# Antibody mutations at the surface of ferrous iron transport protein A

The target was ferrous iron transport protein A (FeoA) from Pseudomonadaceae, a small protein of the bacterial Feo iron uptake system. The site spanned helices, strands and connecting loops, mixing hydrophobic patches with several arginines and aspartates. The binder was an antibody Fv, made of heavy and light variable domains.

Target sequence: MHDLQAQRRYRIAGYRPGIGAAFRQRLFSMGLLPGAELQVRRVAPLGDPVQVDTRQCSLVLRRRDLAFLQLTPQD

Starting antibody: VH: EVQLVESGGGLVQPGRSLTLSCGASGFTFSDSDMHWVRQAPGKGLEWVSGIYAYIGKSGYADSVKGRFIISRDNAKNSLYLHMRSLTAEDTALYYCAKDEYELGRLGGNLAYWGQGTLVTVSS VL: QSVLTQPPSVSAAPGQKVAISCSGSTSNTGVGAFSWYQQFPGTAPKLLLYDNNKRPSGIPDRFSGSKSGTSATLGITGLQTGDEAVYFCSTFDFDLSILLFGGGTKLTVL

In silico complex, binder last:
């Protein structure tokens, strides 16, 4: 979702159609899997990239990465 | 095989404009972030501009903001750098480079470069 | 604006090892991964390392990299005269959404 907001938490509801198997496995291995939570820490001034925290680590992701995640806001 | 071929360089007078082109093949151009990097004679590498495919936005080094515009034509697999108000400090070999995207990592992984096109700004 | 600082030059004898430092000026340069480029005179830069320490196909394992905070290090062991080149670090500046290059380090193998 391109409407990600800094300091917001999201739950990963699933992966979107069209994601390749290899890409899905990499997301999974990084803790970006259905049921997991992520928190958007901050968004760069151009709107990309986005710094997110998971339970496992802190990551910097492009919106193109996040576009494959079905995200539900948690507040 | 990824190929990048720059063209459009030449000798120009200060204050004039010039457009550089980069023809791309061997990959899905429309999905790729692309960059211009320049190198003044005897100097290091300077990132000039990049165009980010997914968000449709472009970034610029402070030294060229307001004077240079990066653009792409996905139908022609071509990247452009439109340069205006050129000065002697813009004299450089201009490279086209492809960003090699990886999950969880920022761009700047420029695995493929052209051979460069020389721009000389001189009176 | 963020800056990547490299020593202007380093030198060592064949067979020895060398480390080339790359220091970022702000925390924004520590958010992303570092890449390293090798450039011989008259040629385009060549990607040497990406994602801090990963080697593209064809790069021997005597080239290694590491990251600590906003700084990165390129290590070269078993130096050969053919390693004489200029080495550039690069990383992404989060606040500007742009790439940065260090000033480059000229390696001389004596």
């Amino acid at each position: 979702m391109h409407d990600l907001q800094a300091q917001r938490r999201y739950r990963i509801a699933g992966y979107r159609p069209g994601i390749g198997a290899a890409f899905r496995q990499r997301l999974f291995s990084m803790g970006l899997l259905p049921g997991a939570e992520l928190q958007v820490r901050r968004v760069a001034p151009l709107g990309d990239p986005v710094q997110v925290d998971t339970r496992q680590c802190s990551l910097v992701l492009r919106r193109r990465d996040l576009a494959f995640l079905q995200l539900t806001p948690q507040d | 095989e990824v190929q990048l071929v720059e063209s459009g360089g030449g000798l120009v007078q200060p204050g004039r404009s010039l457009t550089l082109s980069c023809g791309a093949s061997g990959f899905t151009f429309s999905d790729s972030d692309m960059h211009w990097v320049r190198q003044a004679p005897g100097k290091g590498l300077e990132w000039v501009s990049g165009i980010y495919a997914y968000i449709g936005k472009s970034g610029y080094a402070d030294s060229v903001k307001g004077r240079f515009i990066i653009s792409r034509d996905n139908a022609k697999n071509s990247l452009y750098l439109h340069m205006r108000s050129l000065t002697a400090e813009d004299t450089a070999l201009y490279y086209c480079a492809k960003d090699e995207y990886e999950l969880g990592r920022l761009g700047g992984n420029l695995a493929y470069w052209g051979q460069g096109t020389l721009v000389t700004v001189s009176s | 604006q963020s800056v990547l600082t490299q020593p202007p030059s380093v030198s060592a004898a064949p067979g020895q090892k060398v480390a080339i430092s790359c220091s970022g000026s702000t925390s924004n340069t520590g958010v992303g991964a570092f890449s390293w480029y090798q450039q011989f005179p008259g040629t385009a830069p060549k990607l040497l390392l990406y994602d801090n320490n990963k080697r593209p196909s064809g790069i021997p394992d005597r080239f290694s990299g590491s990251k600590s905070g906003t700084s990165a290090t390129l290590g070269i062991t078993g130096l050969q005269t053919g390693d004489e080149a200029v080495y550039f670090c690069s990383t992404f500046d989060f606040d500007l959404s742009i790439l940065l290059f260090g000033g480059g380090t000229k390696l001389t193998v004596l």

All structures and outcomes here were computed predictions, with no experimental check.

Antibody residues carry H: for the heavy chain or L: for the light chain, and unprefixed residues belong to the target. Numbering runs sequentially along each chain and follows no antibody scheme. Each design added a mutation to the working design, meaning the best one up to that point, and was compared with it.

## The light-chain loops

The first design carried L:Leu96Met in CDR-L3, where the leucine had no consistent contact with the target. The predicted change in binding was essentially nil, so the starting antibody remained the working design.

The methionine found no lasting partner either. Elsewhere, L:Lys54 came near Arg26, bringing like charges together at no evident cost. Exchanging hydrophobic side chains probably mattered little because neither engaged the target.

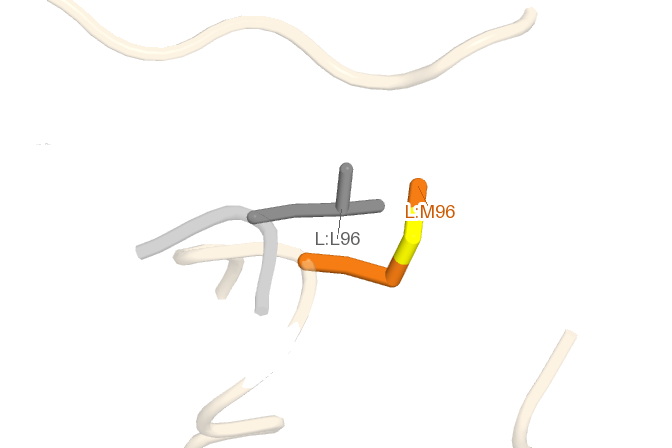
L:Leu96Met, with the old side chain in gray and the new one in orange; target residues are blue in the close-ups, though none lay near enough to appear here. The close-ups each come from a single predicted structure, whose polar contacts are dashed; some don't hold up in repeat predictions, and the text doesn't count them.

Next came L:Gly32Met in CDR-L1, at a glycine that also lacked any regular contact. This variant showed improved predicted binding and became the working design.

The methionine rested against Val60, a hydrophobic residue on a target strand. Glycine has no side chain to offer such a surface, whereas methionine is long, nonpolar and flexible enough to fit around it. The gain likely came from covering hydrophobic surface that this position could not previously reach.

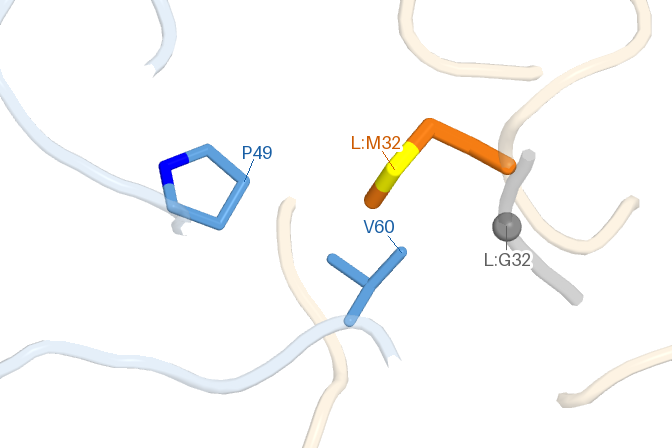
L:Gly32Met beside target residues Pro49 and Val60.

## The heavy-chain loops

H:Leu103Pro altered a CDR-H3 leucine that lay against Phe23, Arg26, Leu27, Met30 and Asp65. Once the proline was in the sequence, predicted affinity was higher, and the mutation was carried forward.

The proline kept the contact with Phe23 and made a backbone hydrogen bond to Arg26, giving up the rest of the leucine's packing. Elsewhere, L:Ser97 gained a hydrogen bond to the Leu46 backbone, while H:Tyr101 came away from Arg62. Proline restricts the backbone, so it may have held the loop in a suitable shape while still presenting a nonpolar ring to Phe23.

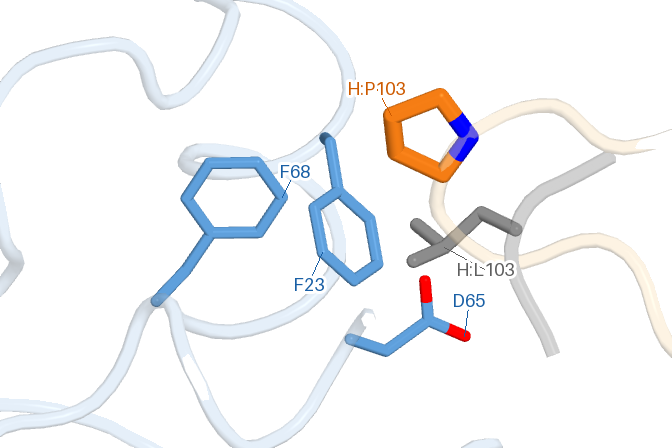
H:Leu103Pro near Phe23, Asp65 and Phe68, with the previous binder laid onto the new pose.

In CDR-H2, H:Tyr54Asp replaced a tyrosine that leaned on Arg63 and Arg64. Relative to the working design, the modelled interaction was weaker, and the tyrosine stayed.

The aspartate formed a salt bridge with Arg62, but it also sat close to the negatively charged Asp48. H:Tyr52 picked up a hydrogen bond to the Asp48 backbone, and H:Ile55 lost its hold on Leu46. An aromatic ring can lie along the flat charged ends and aliphatic stems of arginines, which a short carboxylate cannot do. Losing that packing and approaching a like charge probably outweighed the new polar bonds.

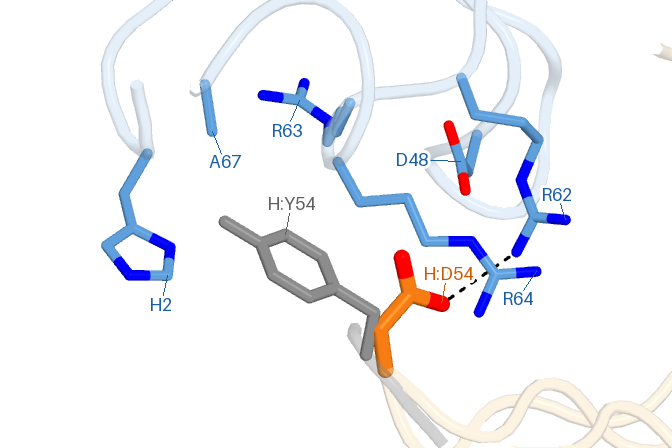
H:Tyr54Asp among His2, Asp48, Arg62, Arg63, Arg64 and Ala67.

Back in CDR-H3, H:Leu106Gln changed a leucine that was then in contact with Val60 and Leu61. The computed verdict was that binding went up, so the glutamine joined L:Met32 and H:Pro103 in the working design.

The glutamine only grazed Val60 and Arg62, and L:Phe94 lost its contact with Val60. These contacts did not explain the improvement. A polar side chain may have been more comfortable near the charged Arg62, or the leucine may have crowded its neighbours, but both ideas were speculative.

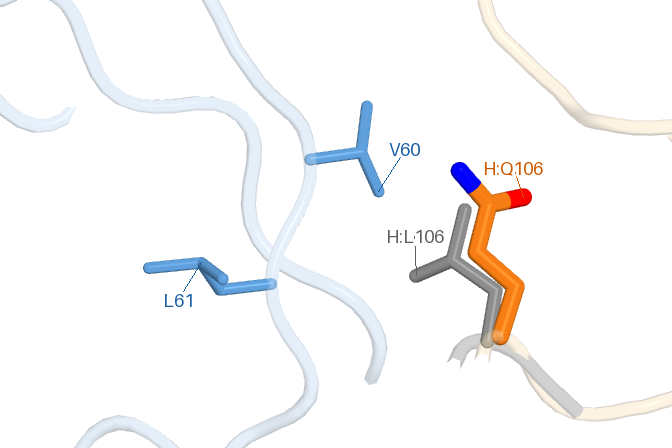
H:Leu106Gln next to Val60 and Leu61.

## The rim of the interface

H:Ser58Arg put a long, positively charged side chain in CDR-H2, where the serine had just brushed Leu46. No real change in binding was predicted, and the serine was kept.

The arginine made the same faint contact and formed no salt bridge. There was apparently room for it, but no partner for its charge.

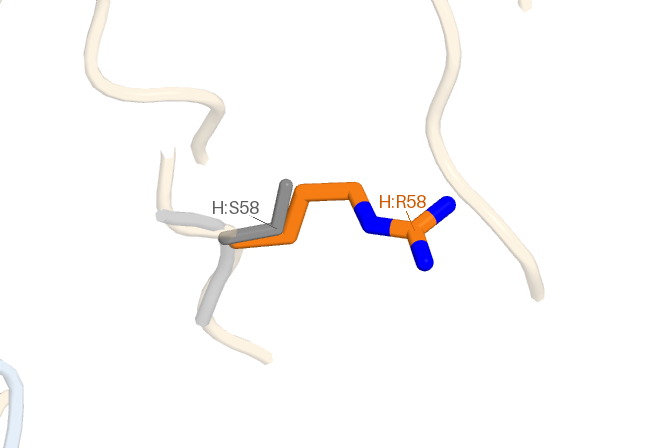
H:Ser58Arg, with no target residue near enough to be drawn.

L:Leu96Thr returned to the CDR-L3 leucine, which by now skimmed Pro45. The variant showed about the same predicted binding and was not adopted.

Threonine skimmed Pro45 too. Contacts appeared between H:Ile55 and Arg63 and between L:Phe94 and Val50, without a net benefit. As with methionine earlier, the side chain at this position seemed too peripheral to count, even when smaller and more polar.

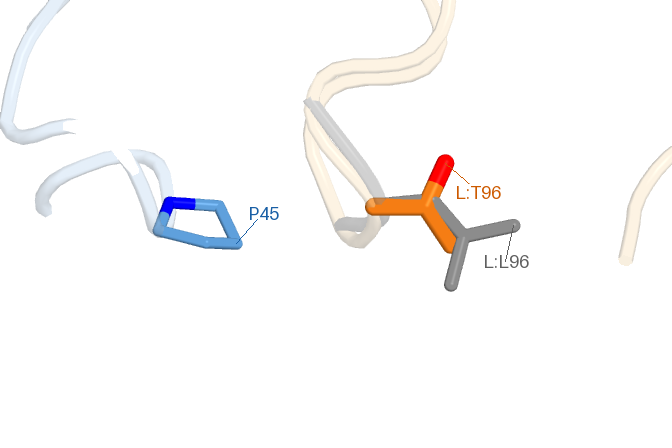
L:Leu96Thr alongside Pro45.

H:Ala53Val enlarged a CDR-H2 alanine that had no persistent contact with the target. With the valine in place, expected affinity was more or less unchanged, so the working design stood.

The valine did not engage the target, although contacts shifted elsewhere. H:Tyr101 regained Arg62 and H:Pro103 reached Phe68, while H:Asp31 lost its backbone hydrogen bond to Arg64 and L:Ser97 left Pro45. These gains and losses may have cancelled, or each may have been minor.

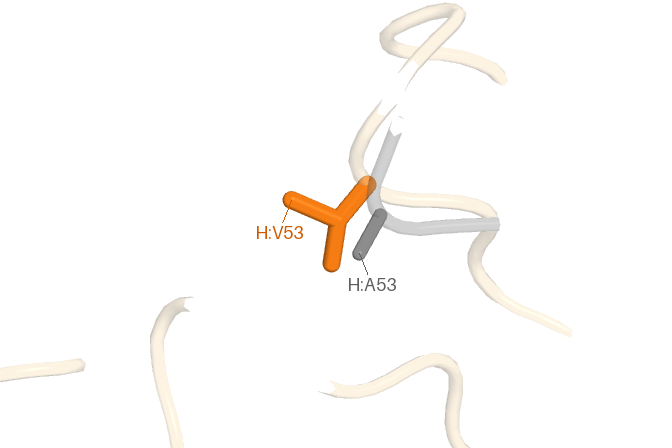
H:Ala53Val, with no target residue within drawing range.

H:Arg105Gln removed a positive charge from CDR-H3, where the arginine had only a glancing contact with Arg62. Against the working design, the modelled interaction was neither stronger nor weaker, and the arginine remained.

The glutamine lightly touched Arg62 and Asp65, while H:Ile55 settled against Arg63 and H:Gln106 against Val60. Removing a positive charge near a target arginine might look attractive, but the original contact was probably too slight to leave much repulsion to relieve.

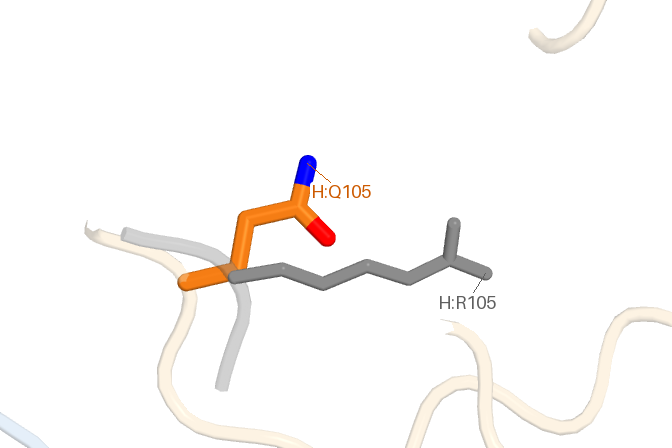
H:Arg105Gln, shown without target residues because none was close enough.

## The light chain around Arg42

L:Val31Ile lengthened a CDR-L1 valine that sat at the fringe of Arg42, Gln51 and Val60. The prediction was that binding stayed flat, and the mutation was set aside.

Isoleucine made firmer contact with Gln51 and Val60. Since L:Met32 already lay against Val60, a little more hydrocarbon there may have had little left to bury.

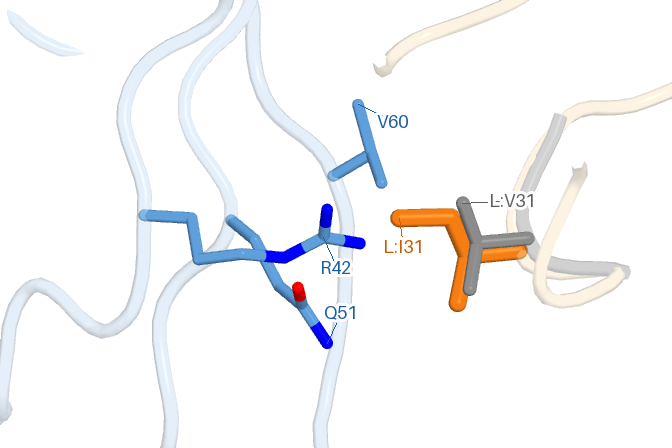
L:Val31Ile facing Arg42, Gln51 and Val60.

L:Asp95His replaced the CDR-L3 aspartate that formed a salt bridge with Arg42. The predicted difference in binding was negligible, and the aspartate was retained.

The histidine lay against Arg42 without the salt bridge, and the contacts of H:Ile55 with Arg63 and of L:Phe94 with Val50 reappeared. Surface salt bridges often contribute little because water competes for both charges. Packing a ring against the arginine may therefore have been a fair exchange.

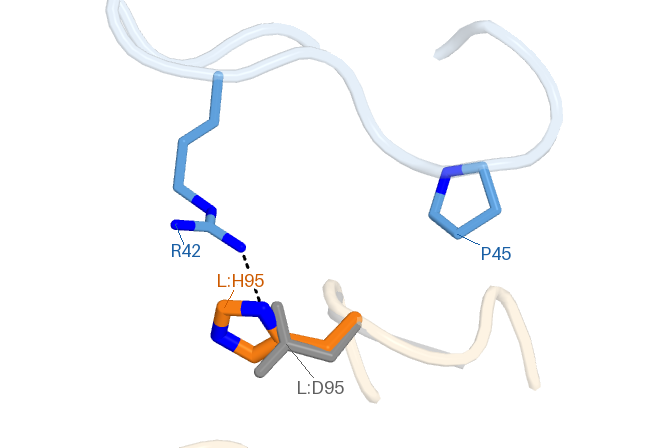
L:Asp95His with Arg42 and Pro45.

L:Phe94Met changed the neighbouring phenylalanine, which nestled among Arg42, Val43, Ala44, Pro49 and Gln51. This variant showed essentially unchanged computed binding, so the phenylalanine stayed.

Methionine kept all those partners and added Val50, and H:Ile55 again touched Arg63. A flexible nonpolar side chain of broadly similar size seemed to fill the space equally well, suggesting that an aromatic ring was not required.

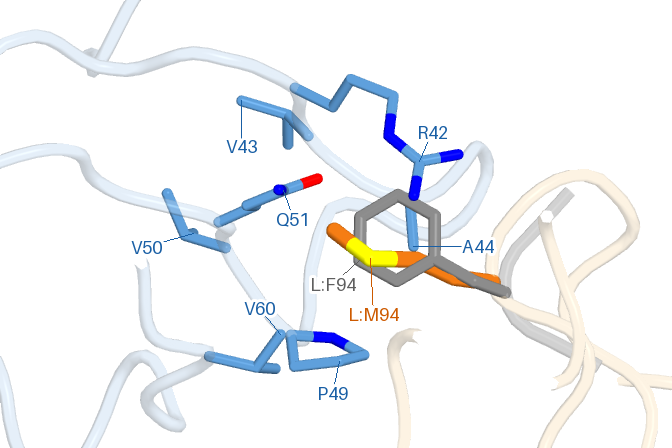
L:Phe94Met amid Arg42, Val43, Ala44, Pro49, Val50, Gln51 and Val60.

L:Phe94Trp put a larger ring system in place of the same phenylalanine, on the patch formed by Arg42, Val43, Ala44, Pro49 and Gln51. Once tryptophan was present, predicted affinity was lower, and the mutation was dropped.

Tryptophan retained those contacts and extended to Val50 and Val60, and H:Ile55 met Arg63. However, L:Asp95 lost its salt bridge with Arg42 and L:Ser97 lost contact with Pro45. The salt bridge alone was an unlikely explanation, since L:Asp95His had given it up without a predicted penalty. More plausibly, the bulky, rigid indole disturbed the seating of CDR-L3 where phenylalanine and methionine both fitted.

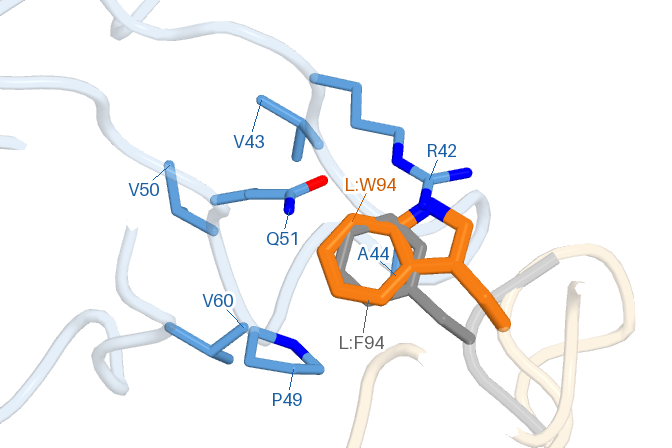
L:Phe94Trp against Arg42, Val43, Ala44, Pro49, Val50, Gln51 and Val60.

## CDR-H3 and CDR-L3

H:Gly104Phe added an aromatic side chain to a CDR-H3 glycine whose backbone hydrogen-bonded to Asp65. Compared with the working design, the interaction was predicted to be weaker, so the glycine was kept.

The hydrogen bond survived, and the ring pressed against Phe23, Arg26, Leu27, Met30 and Leu61, largely the patch once occupied by H:Leu103. On contacts alone this looked favorable, so they did not account for the result. The loop may have needed a backbone shape that glycine adopts easily, or the ring may have fitted only with strain.

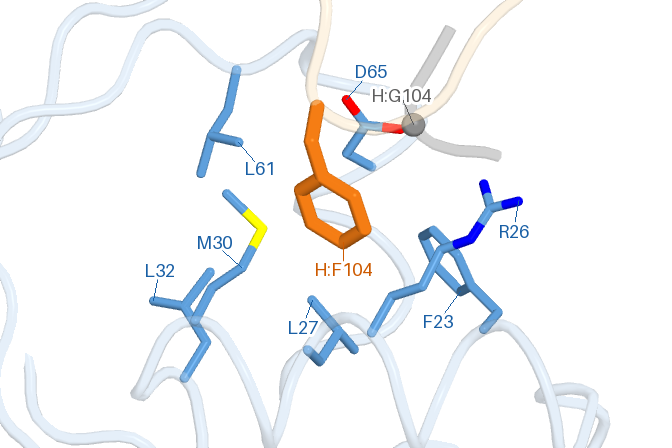
H:Gly104Phe surrounded by Phe23, Arg26, Leu27, Met30, Leu32, Leu61 and Asp65.

L:Leu96Ile swapped the CDR-L3 leucine at the edge of Pro45 for its isomer. The computed call was that binding held level, and the leucine stayed.

Isoleucine was just as loosely associated with Pro45, and elsewhere H:Pro103 gained contact with Phe68. Together with methionine and threonine, this suggested a tolerant position that contributed little directly.

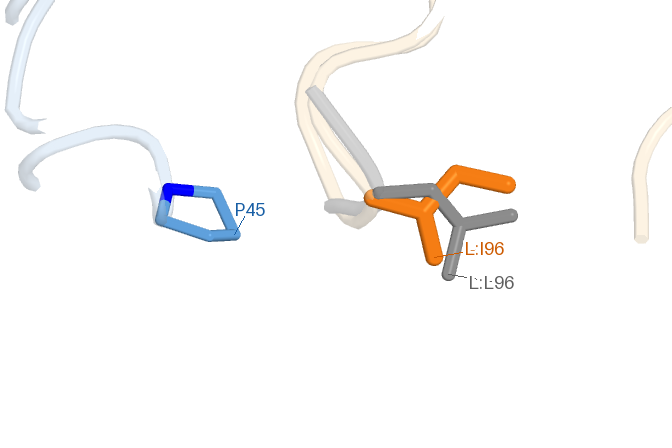
L:Leu96Ile near Pro45.

H:Asn109Thr altered a CDR-H3 asparagine with no stable target contact. The predicted change in binding was minimal, and the working design was left as it was.

Threonine made no regular contact either. One small polar residue had replaced another away from the target, presumably without reshaping the loop.

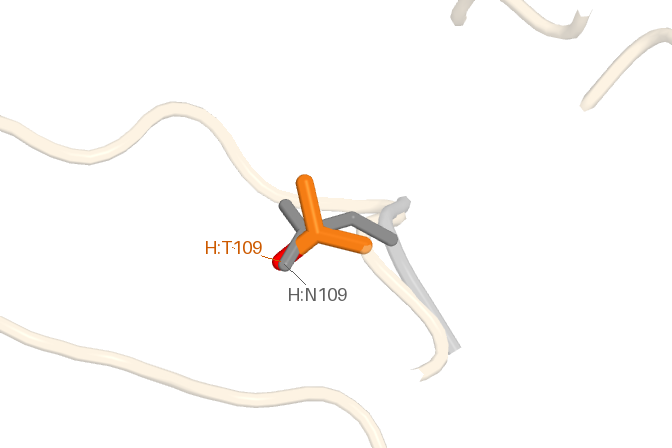
H:Asn109Thr, with no target residue close enough to show.

## The whole interface

The best design overall was L:Gly32Met/H:Leu103Pro/H:Leu106Gln. It was predicted to bind far better than the starting antibody, and its interface was modelled with confidence.

Final antibody: VH: EVQLVESGGGLVQPGRSLTLSCGASGFTFSDSDMHWVRQAPGKGLEWVSGIYAYIGKSGYADSVKGRFIISRDNAKNSLYLHMRSLTAEDTALYYCAKDEYEPGRQGGNLAYWGQGTLVTVSS VL: QSVLTQPPSVSAAPGQKVAISCSGSTSNTGVMAFSWYQQFPGTAPKLLLYDNNKRPSGIPDRFSGSKSGTSATLGITGLQTGDEAVYFCSTFDFDLSILLFGGGTKLTVL

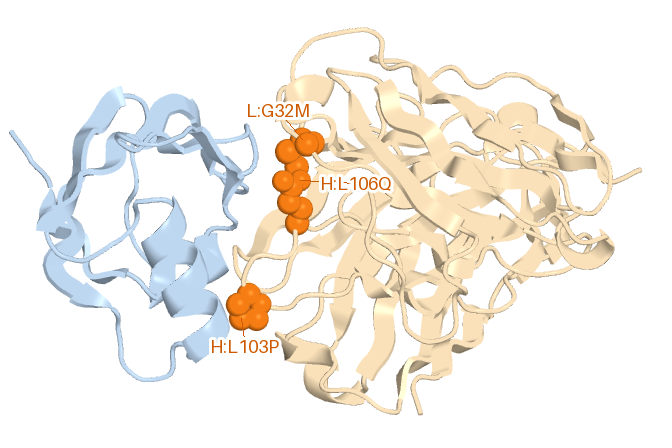
The final complex, with the target in pale blue, the antibody in pale orange and the side chains that differ from the start as orange spheres.

On the light chain, the predictions favored moderately sized nonpolar side chains over the target's strands and adjoining loop. L:Met32 covered Pro49 and Val60, L:Phe92 also met Pro49, and L:94 took phenylalanine or methionine against Arg42, Val43, Ala44, Pro49 and Gln51. L:Ser97 hydrogen-bonded to the Leu46 backbone, while Arg42 accepted either aspartate or histidine at L:95.

On the heavy chain, they favored tyrosine over aspartate at H:54 against Arg63 and Arg64. In CDR-H3 they preferred proline at H:103 against Phe23, glycine at H:104 with its backbone bonded to Asp65, and glutamine over leucine at H:106. Other contacts came from positions that were never varied: H:Asp33 paired with Arg62, the H:Asp31 backbone bonded to Arg64, H:Tyr101 engaged Arg64 and Asp65, and H:Tyr52 and H:Ile55 covered Leu46.

The predictions argued against tryptophan at L:94, phenylalanine at H:104, and trading the H:54 ring for a negative charge near Asp48. Mutations at peripheral positions such as H:53, H:58, H:105, H:109 and L:96 made little difference. Added contacts were an unreliable guide, and the modelled interface appeared to reward side chains that fitted without straining their loops.